User: The target is an RNA-binding S4 domain-containing protein from Sphingomonadales.

Target sequence: MRLDLLLCRLRFVKSRSQAQRWIGEGHMRLNGQRALRADCAIKAGDVLTLPVGHAVRVVAIDALPERRGPPAEARAHYRELDARNPAAIAGASETRGPATP

Starting nanobody, numbered sequentially: QVQLVESGGGLVQAGGSLRLSCAASGRTDSILFMGWFRQAPGKERESVAAIWWFGGITHYADSVKGRFTISRDNSKNTVYLQMNSLKPEDTAVYYCAALKYDKDSPSRLVLYWGQGTQVTVSS

Structure prediction before any mutation:
């Protein structure tokens, strides 16, 4: 799915034109890599970093939306990671490595 | 698959300083954050500091704010923890952690741990 369409369908912006301008600002990331093109391919399991003022929203895409639905429908397609609470993220994540608790 | 190697631990007197390093290697694409956790004997592992790979957003535990600084090398998958004004209460094994996107399972995030490095602060 195109990144600009996804941002619009999940209600992060009002329109695809706004999505295209926001992407063009050059501060979004897809799976840790800078996303500069509106036609970047998004799939389920991808993680977006969305700039909002002096902060960022980190969203994990669980499913691709088929339409721009109501807010509750949109929220069912993604999980938001709390960048201010790494302990909560750690507790909810699958773990690997020699010191895994 | 990510391997994390911590270094810089050791024995230091109260009021002293140490600098921890953690280098990530292997499949380091799509790291979302790296950070430090610590575990003292008989206690649960707790978050100390984290830095998000994008934008440099940092988080600190209240007990270390103003004393510890997390940073990263912009050109490397390496983070540092500068620990100043160390107290005996900071004695613990310090673990590096990295959160990474798992390509094999949609929306699954994987937290990788290093082996840990001992920090001991004596009175």
């Amino acid at each position: 799915m195109r990144l600009d369409l996804l941002l619009c369908r999940l209600r992060f912006v009002k329109s695809r034109s706004q999505a295209q301008r926001w992407i063009g600002e050059g501060h979004m990331r897809l799976n840790g890599q800078r996303a500069l093109r509106a036609d970047c391919a998004i799939k389920a399991g991808d993680v977006l970093t969305l700039p909002v003022g002096h902060a960022v929203r980190v969203v994990a895409i669980d499913a691709l939306p088929e339409r721009r639905g109501p807010p509750a429908e949109a929220r069912a397609h993604y999980r938001e990671l709390d960048a201010r609470n790494p302990a909560a993220i750690a507790g909810a994540s699958e773990t690997r490595g020699p010191a895994t608790p | 698959q990510v391997q994390l190697v911590e270094s810089g631990g050791g024995l230091v007197q109260a009021g002293g300083s140490l600098r921890l390093s953690c280098a990530a290697s292997g499949r380091t694409d799509s790291i979302l954050f790296m950070g430090w956790f610590r575990q003292a004997p008989g206690k649960e592992r707790e978050s100390v500091a984290a830095i998000w790979w994008f934008g440099g957003i940092t988080h600190y535990a209240d007990s270390v704010k103003g004393r510890f600084t997390i940073s990263r090398d912009n050109s490397k998958n390496t983070v540092y923890l500068q620990m100043n004004s160390l107290k005996p209460e900071d004695t613990a094994v310090y673990y590096c952690a990295a959160l990474k996107y798992d390509k094999d399972s949609p929306s699954r995030l994987v937290l990788y741990w290093g082996q840990g490095t001992q920090v001991t602060v004596s009175s």

Model: All structures and binding changes here are computed predictions, unconfirmed by measurement.

User: What does F33Y do in the nanobody's CDR1?

Model: It is predicted to weaken binding, so the starting design remains the current lead. The mutation adds a hydroxyl to the ring, but neither version docks convincingly, so contacts cannot explain the difference.

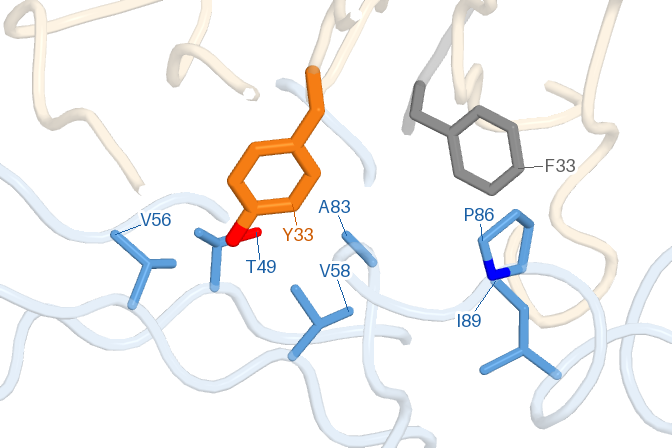
F33Y near target Thr49, Val58 and Ile89, with the old side chain gray, the new one orange and target residues blue. Here and below, any dashes link polar atoms that lie close in one sampled model; some don't hold up in repeat predictions, and the text doesn't count them.

User: And S107G, in CDR3?

Model: This candidate is predicted to bind more tightly and becomes the current lead. A credible binding arrangement now emerges, although Gly107 has no consistent contact with the target. Glycine's flexibility may let the loop settle into a suitable shape.

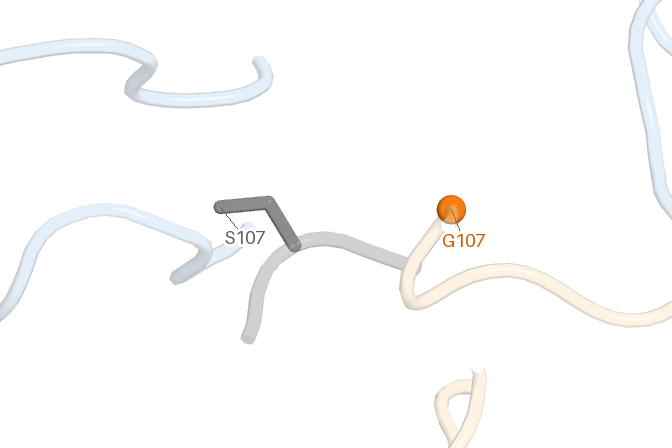
S107G, with the old binder overlaid on the new pose and no target residue close enough to draw.

User: How does L109S fare, further along that loop?

Model: It is far less likely to bind, by the model, and is dropped. Leu109 rests against target Val47, whereas the serine version has no reliable placement. A small polar side chain probably cannot cover that hydrophobic spot.

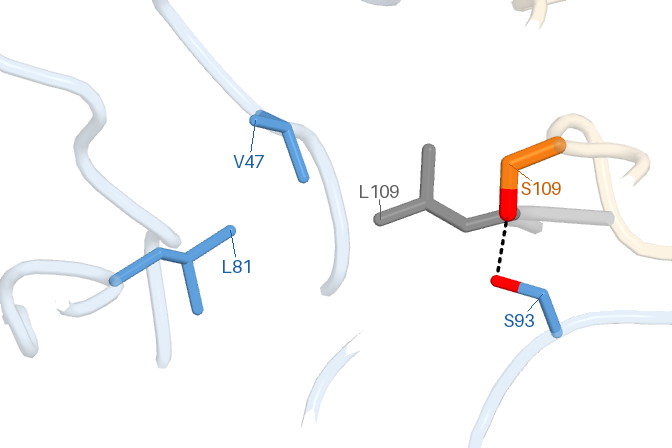
L109S beside target Val47, Leu81 and Ser93.

User: What about F54R in CDR2?

Model: F54R is predicted to be harmful and is not kept. Phe54 lies against target Arg29, Thr49 and Val56; with arginine, the docking becomes uncertain. Losing the ring and placing a positive charge near the target's arginine could both contribute.

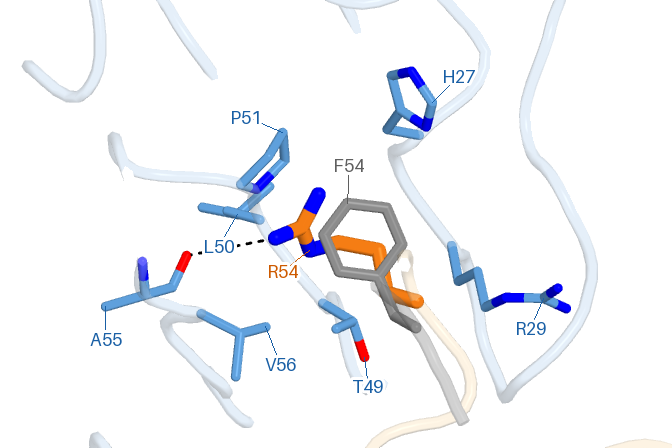
F54R among target Arg29, Thr49 and Val56.

User: What happens with L111F in CDR3?

Model: It is superior by the score and joins Gly107 in the current lead. Like the leucine, Phe111 touches target Ala90 and forms backbone hydrogen bonds with target Glu94 and Arg96. Contact with target Thr95 disappears, both here and at binder Trp113, while binder Phe37 and Ala50 lose target Ala90 and Pro86, respectively. The ring may fill its space better, but these contacts do not explain the gain.

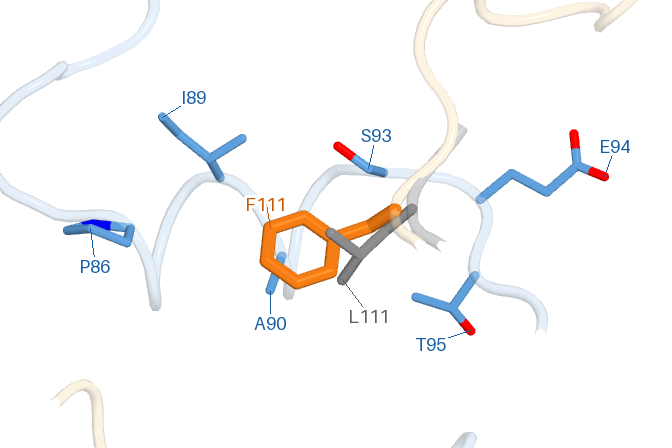
L111F near target Ile89, Ala90, Glu94 and Thr95.

User: And L99M+F111T+Y112N, all in CDR3?

Model: The combination is predicted to bind much more weakly and is discarded. In the current lead, Leu99 meets target Ile89, Phe111 meets target Ala90, and Tyr112 lies along target Arg96 and hydrogen-bonds to it. The candidate has no dependable pose. Trading two aromatic rings for small polar groups may cost too much packing, though no single mutation can be blamed.

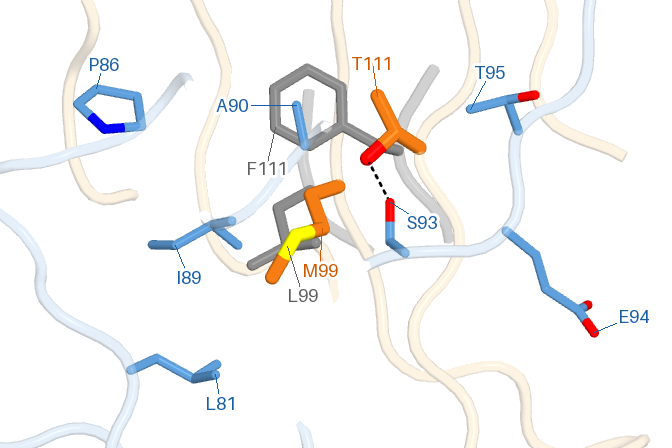
L99M+F111T near target Ile89, Ala90 and Glu94.

User: What comes of S30D+I57F+Y112D, one mutation in each CDR?

Model: The model predicts a large loss of binding, so the current lead stands. Ser30 only grazes target Asn31, Gly32 and Gln33, Ile57 sits against target His54, Ala55 and Val56, and Tyr112 engages target Arg96. Aspartate at 112 could in principle pair with that arginine, yet no convincing complex forms. Losing the tyrosine is one possible cause among the three changes.

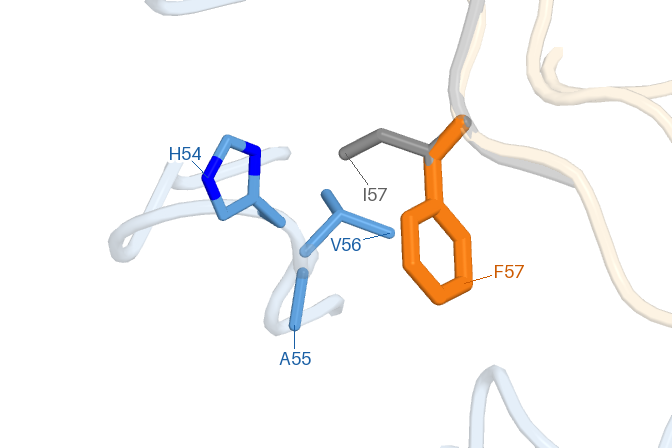
I57F by target His54, Ala55 and Val56, with the candidate overlaid on the earlier design's pose.

User: How about L109F in CDR3?

Model: It is inferior by the score and is set aside. Leu109 touches target Val47 and Leu81; phenylalanine keeps Leu81 but exchanges Val47 for Ala60. Binder Ala50 gains contact with target Pro86, and target Gly45 switches from binder Arg108 to Tyr101, while binder Tyr112 loses its hydrogen bond to target Arg96. Together with the serine result, this suggests that the site suits leucine's size and shape as well as its hydrophobicity.

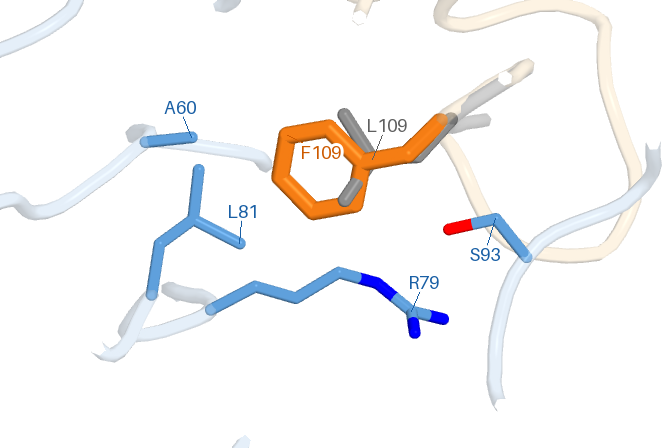
L109F near target Ala60 and Leu81, with the old binder overlaid on the new pose.

User: What does D102N do in the same loop?

Model: It is predicted to be harmless, with no clear gain, so the current lead is unchanged. Asp102 forms a salt bridge with target Arg96, which the neutral asparagine merely brushes. The charge pair apparently adds little, perhaps because water competes for both partners.

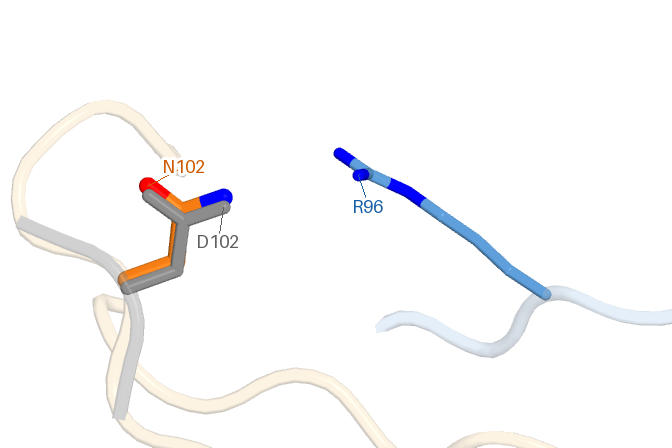
D102N beside target Arg96.

User: And F54L+Y101R+F111L, across CDR2 and CDR3?

Model: This candidate is much less likely to bind, by the model, and is rejected. It removes the rings that meet target Arg29 (Phe54), Asn31 and Val47 (Tyr101), and Ala90 (Phe111), and its placement becomes unreliable. Position 111 reverts to a residue that already scores lower there, but each mutation's share is unknown.

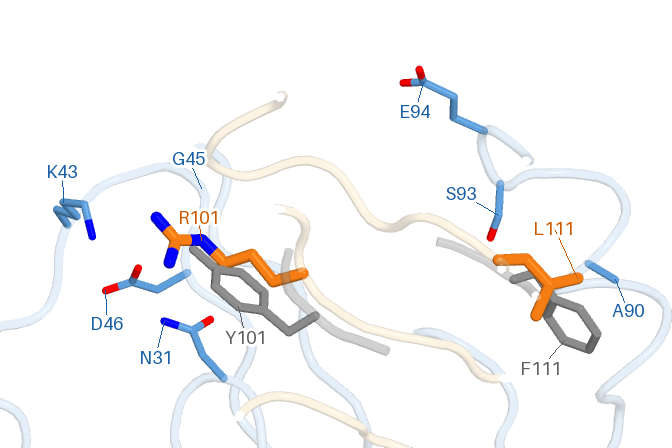
Y101R+F111L near target Asn31, Asp46, Ala90 and Glu94.

User: What is the effect of R108G in CDR3?

Model: Binding is predicted to weaken, and the current lead keeps Arg108. The arginine leans on target Gly45, whereas glycine only skims Gly45 and Val47. Neighboring binder Gly107 gains a backbone hydrogen bond to target Arg79, which seemingly does not offset the lost side chain here.

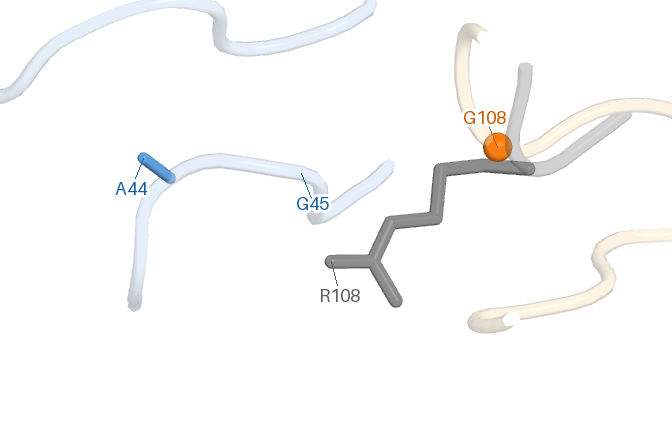
R108G beside target Ala44 and Gly45.

User: How does L32V fare in CDR1?

Model: It is predicted to be very harmful and is not carried forward. Leu32 makes light contact with target Gly32, Val47, Thr49 and Val58, while the shorter valine only just reaches Val58. Reach across this patch may matter, although such faint contacts hardly account for so large a loss.

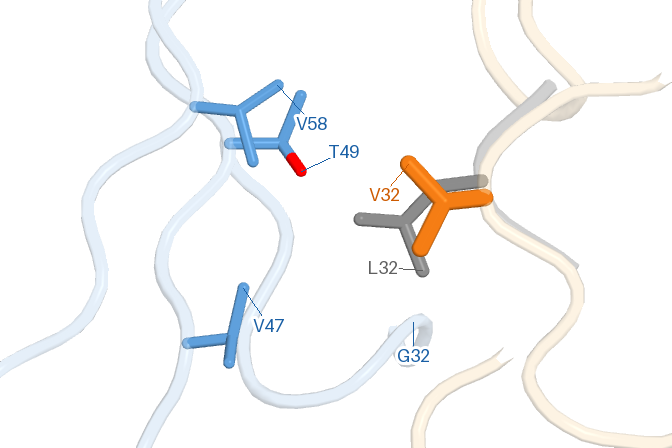
L32V facing target Gly32, Val47, Thr49 and Val58.

User: What about H59N in CDR2?

Model: Predicted binding is about the same, and the current lead stays. His59 hydrogen-bonds to the backbone of target Arg84 and nestles against Arg84 and Pro86. Asparagine has only glancing contact with target Ala83 and Arg84, so the histidine's interactions appear dispensable.

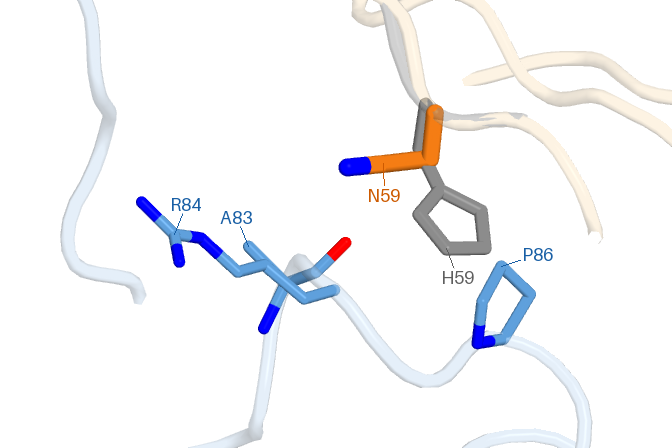
H59N near target Ala83, Arg84 and Pro86.

User: And Y101I in CDR3?

Model: The candidate is predicted to bind more weakly and is passed over. Isoleucine still meets target Asn31 and Val47, as tyrosine does, but its neighbors shift. Binder Arg108 leaves target Gly45 for a salt bridge with target Glu94, binder Ser105 loses its hydrogen bond to that glutamate, and binder Leu109 loses target Val47. The tyrosine may therefore help organize the loop.

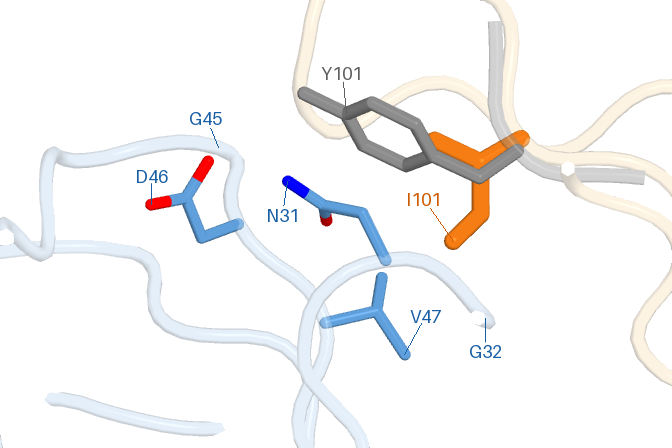
Y101I near target Asn31, Gly45 and Val47.

User: What happens with L32I+Y101D+L109R, in CDR1 and CDR3?

Model: It is far inferior by the score, leaving the current lead in place. All three original residues touch target Val47, Leu32 only lightly, and Leu109 also covers target Leu81. The candidate finds no trustworthy pose. Two charges beside a hydrophobic patch are a plausible cause, though their effect cannot be separated from that of Ile32.

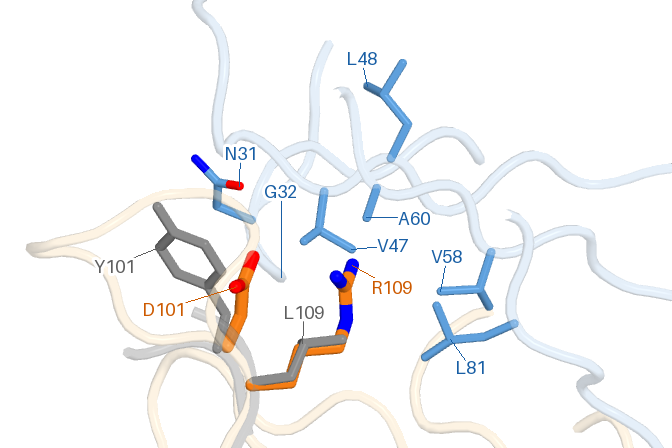
Y101D+L109R near target Asn31, Val47 and Leu81, with the candidate overlaid on the earlier design's pose.

User: And L32Y+D102N+R108G, in those same loops?

Model: The combination is predicted to strengthen binding and becomes the current lead. Where Leu32 has only light contacts, Tyr32 presses against target Val47 and Val58 and hydrogen-bonds to the backbone of target Gly32. Asn102 gives up the salt bridge with target Arg96, Gly108 hardly reaches target Gly45, and binder Gly107 gains a backbone hydrogen bond to target Arg79. Binder Ile57 loses target Ala55 and Val56, and binder Tyr112 loses its hydrogen bond to target Arg96.

Since D102N alone is neutral and R108G alone scores lower, the tyrosine is a plausible source of the gain. It is never tested alone, however, and the mutations may cooperate.

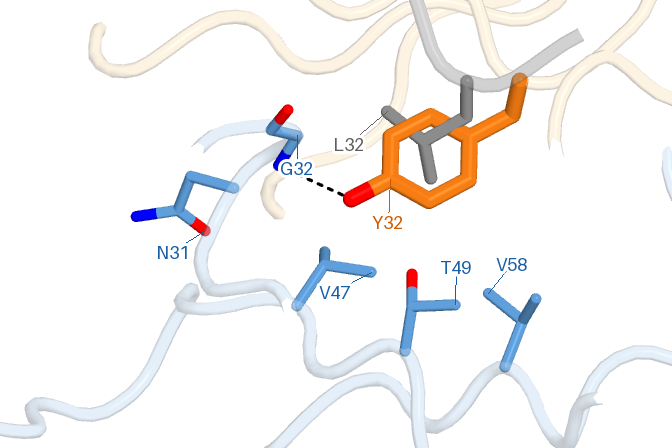
L32Y facing target Gly32, Val47 and Val58.

User: Which design comes out best overall?

Model: That candidate, which carries L32Y+D102N+S107G+R108G+L111F. It is predicted to bind far more tightly than the starting design, with moderate confidence in the modelled interface.

Final sequence: QVQLVESGGGLVQAGGSLRLSCAASGRTDSIYFMGWFRQAPGKERESVAAIWWFGGITHYADSVKGRFTISRDNSKNTVYLQMNSLKPEDTAVYYCAALKYNKDSPGGLVFYWGQGTQVTVSS

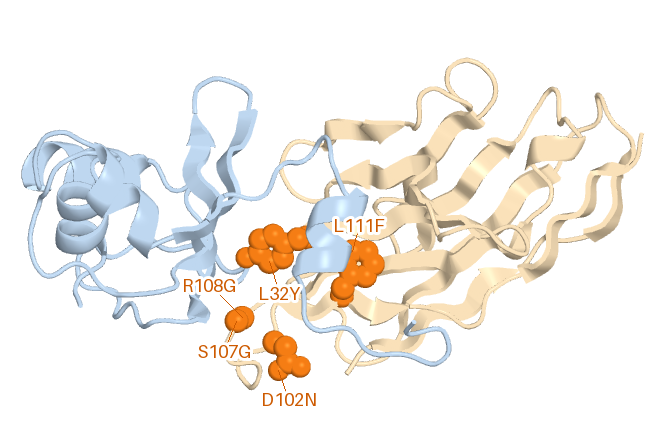
The whole final complex, with the target pale blue, the binder pale orange and side chains that differ from the start as orange spheres.

User: What does this target want from a binder?

Model: The predictions favor hydrophobic and aromatic cover around target Val47, Val58 and Leu81, supplied by binder Tyr32, Tyr101 and Leu109, with the tyrosines also hydrogen-bonding to target Gly32 and Asn31, respectively. They also favor Phe54 against target Arg29 and Thr49, Phe111 against target Ile89 and Ala90, and a flexible glycine at binder position 107.

Binder Phe33, Trp52 and Leu99 add packing around target Ile89. The backbones of binder Phe111, Trp113 and Gly114 pair with the target's tail at Glu94, Arg96 and Ala99, although the importance of those bonds is untested. The Asp102 salt bridge and the His59 contacts look optional.

On the binder, the predictions argue against valine at 32, arginine at 54, isoleucine at 101, and either serine or phenylalanine at 109. Removing Arg108 is tolerated only as part of the final combination. Charges around target Val47 and the loss of binder Tyr112 also look risky, though that evidence comes only from combined mutations.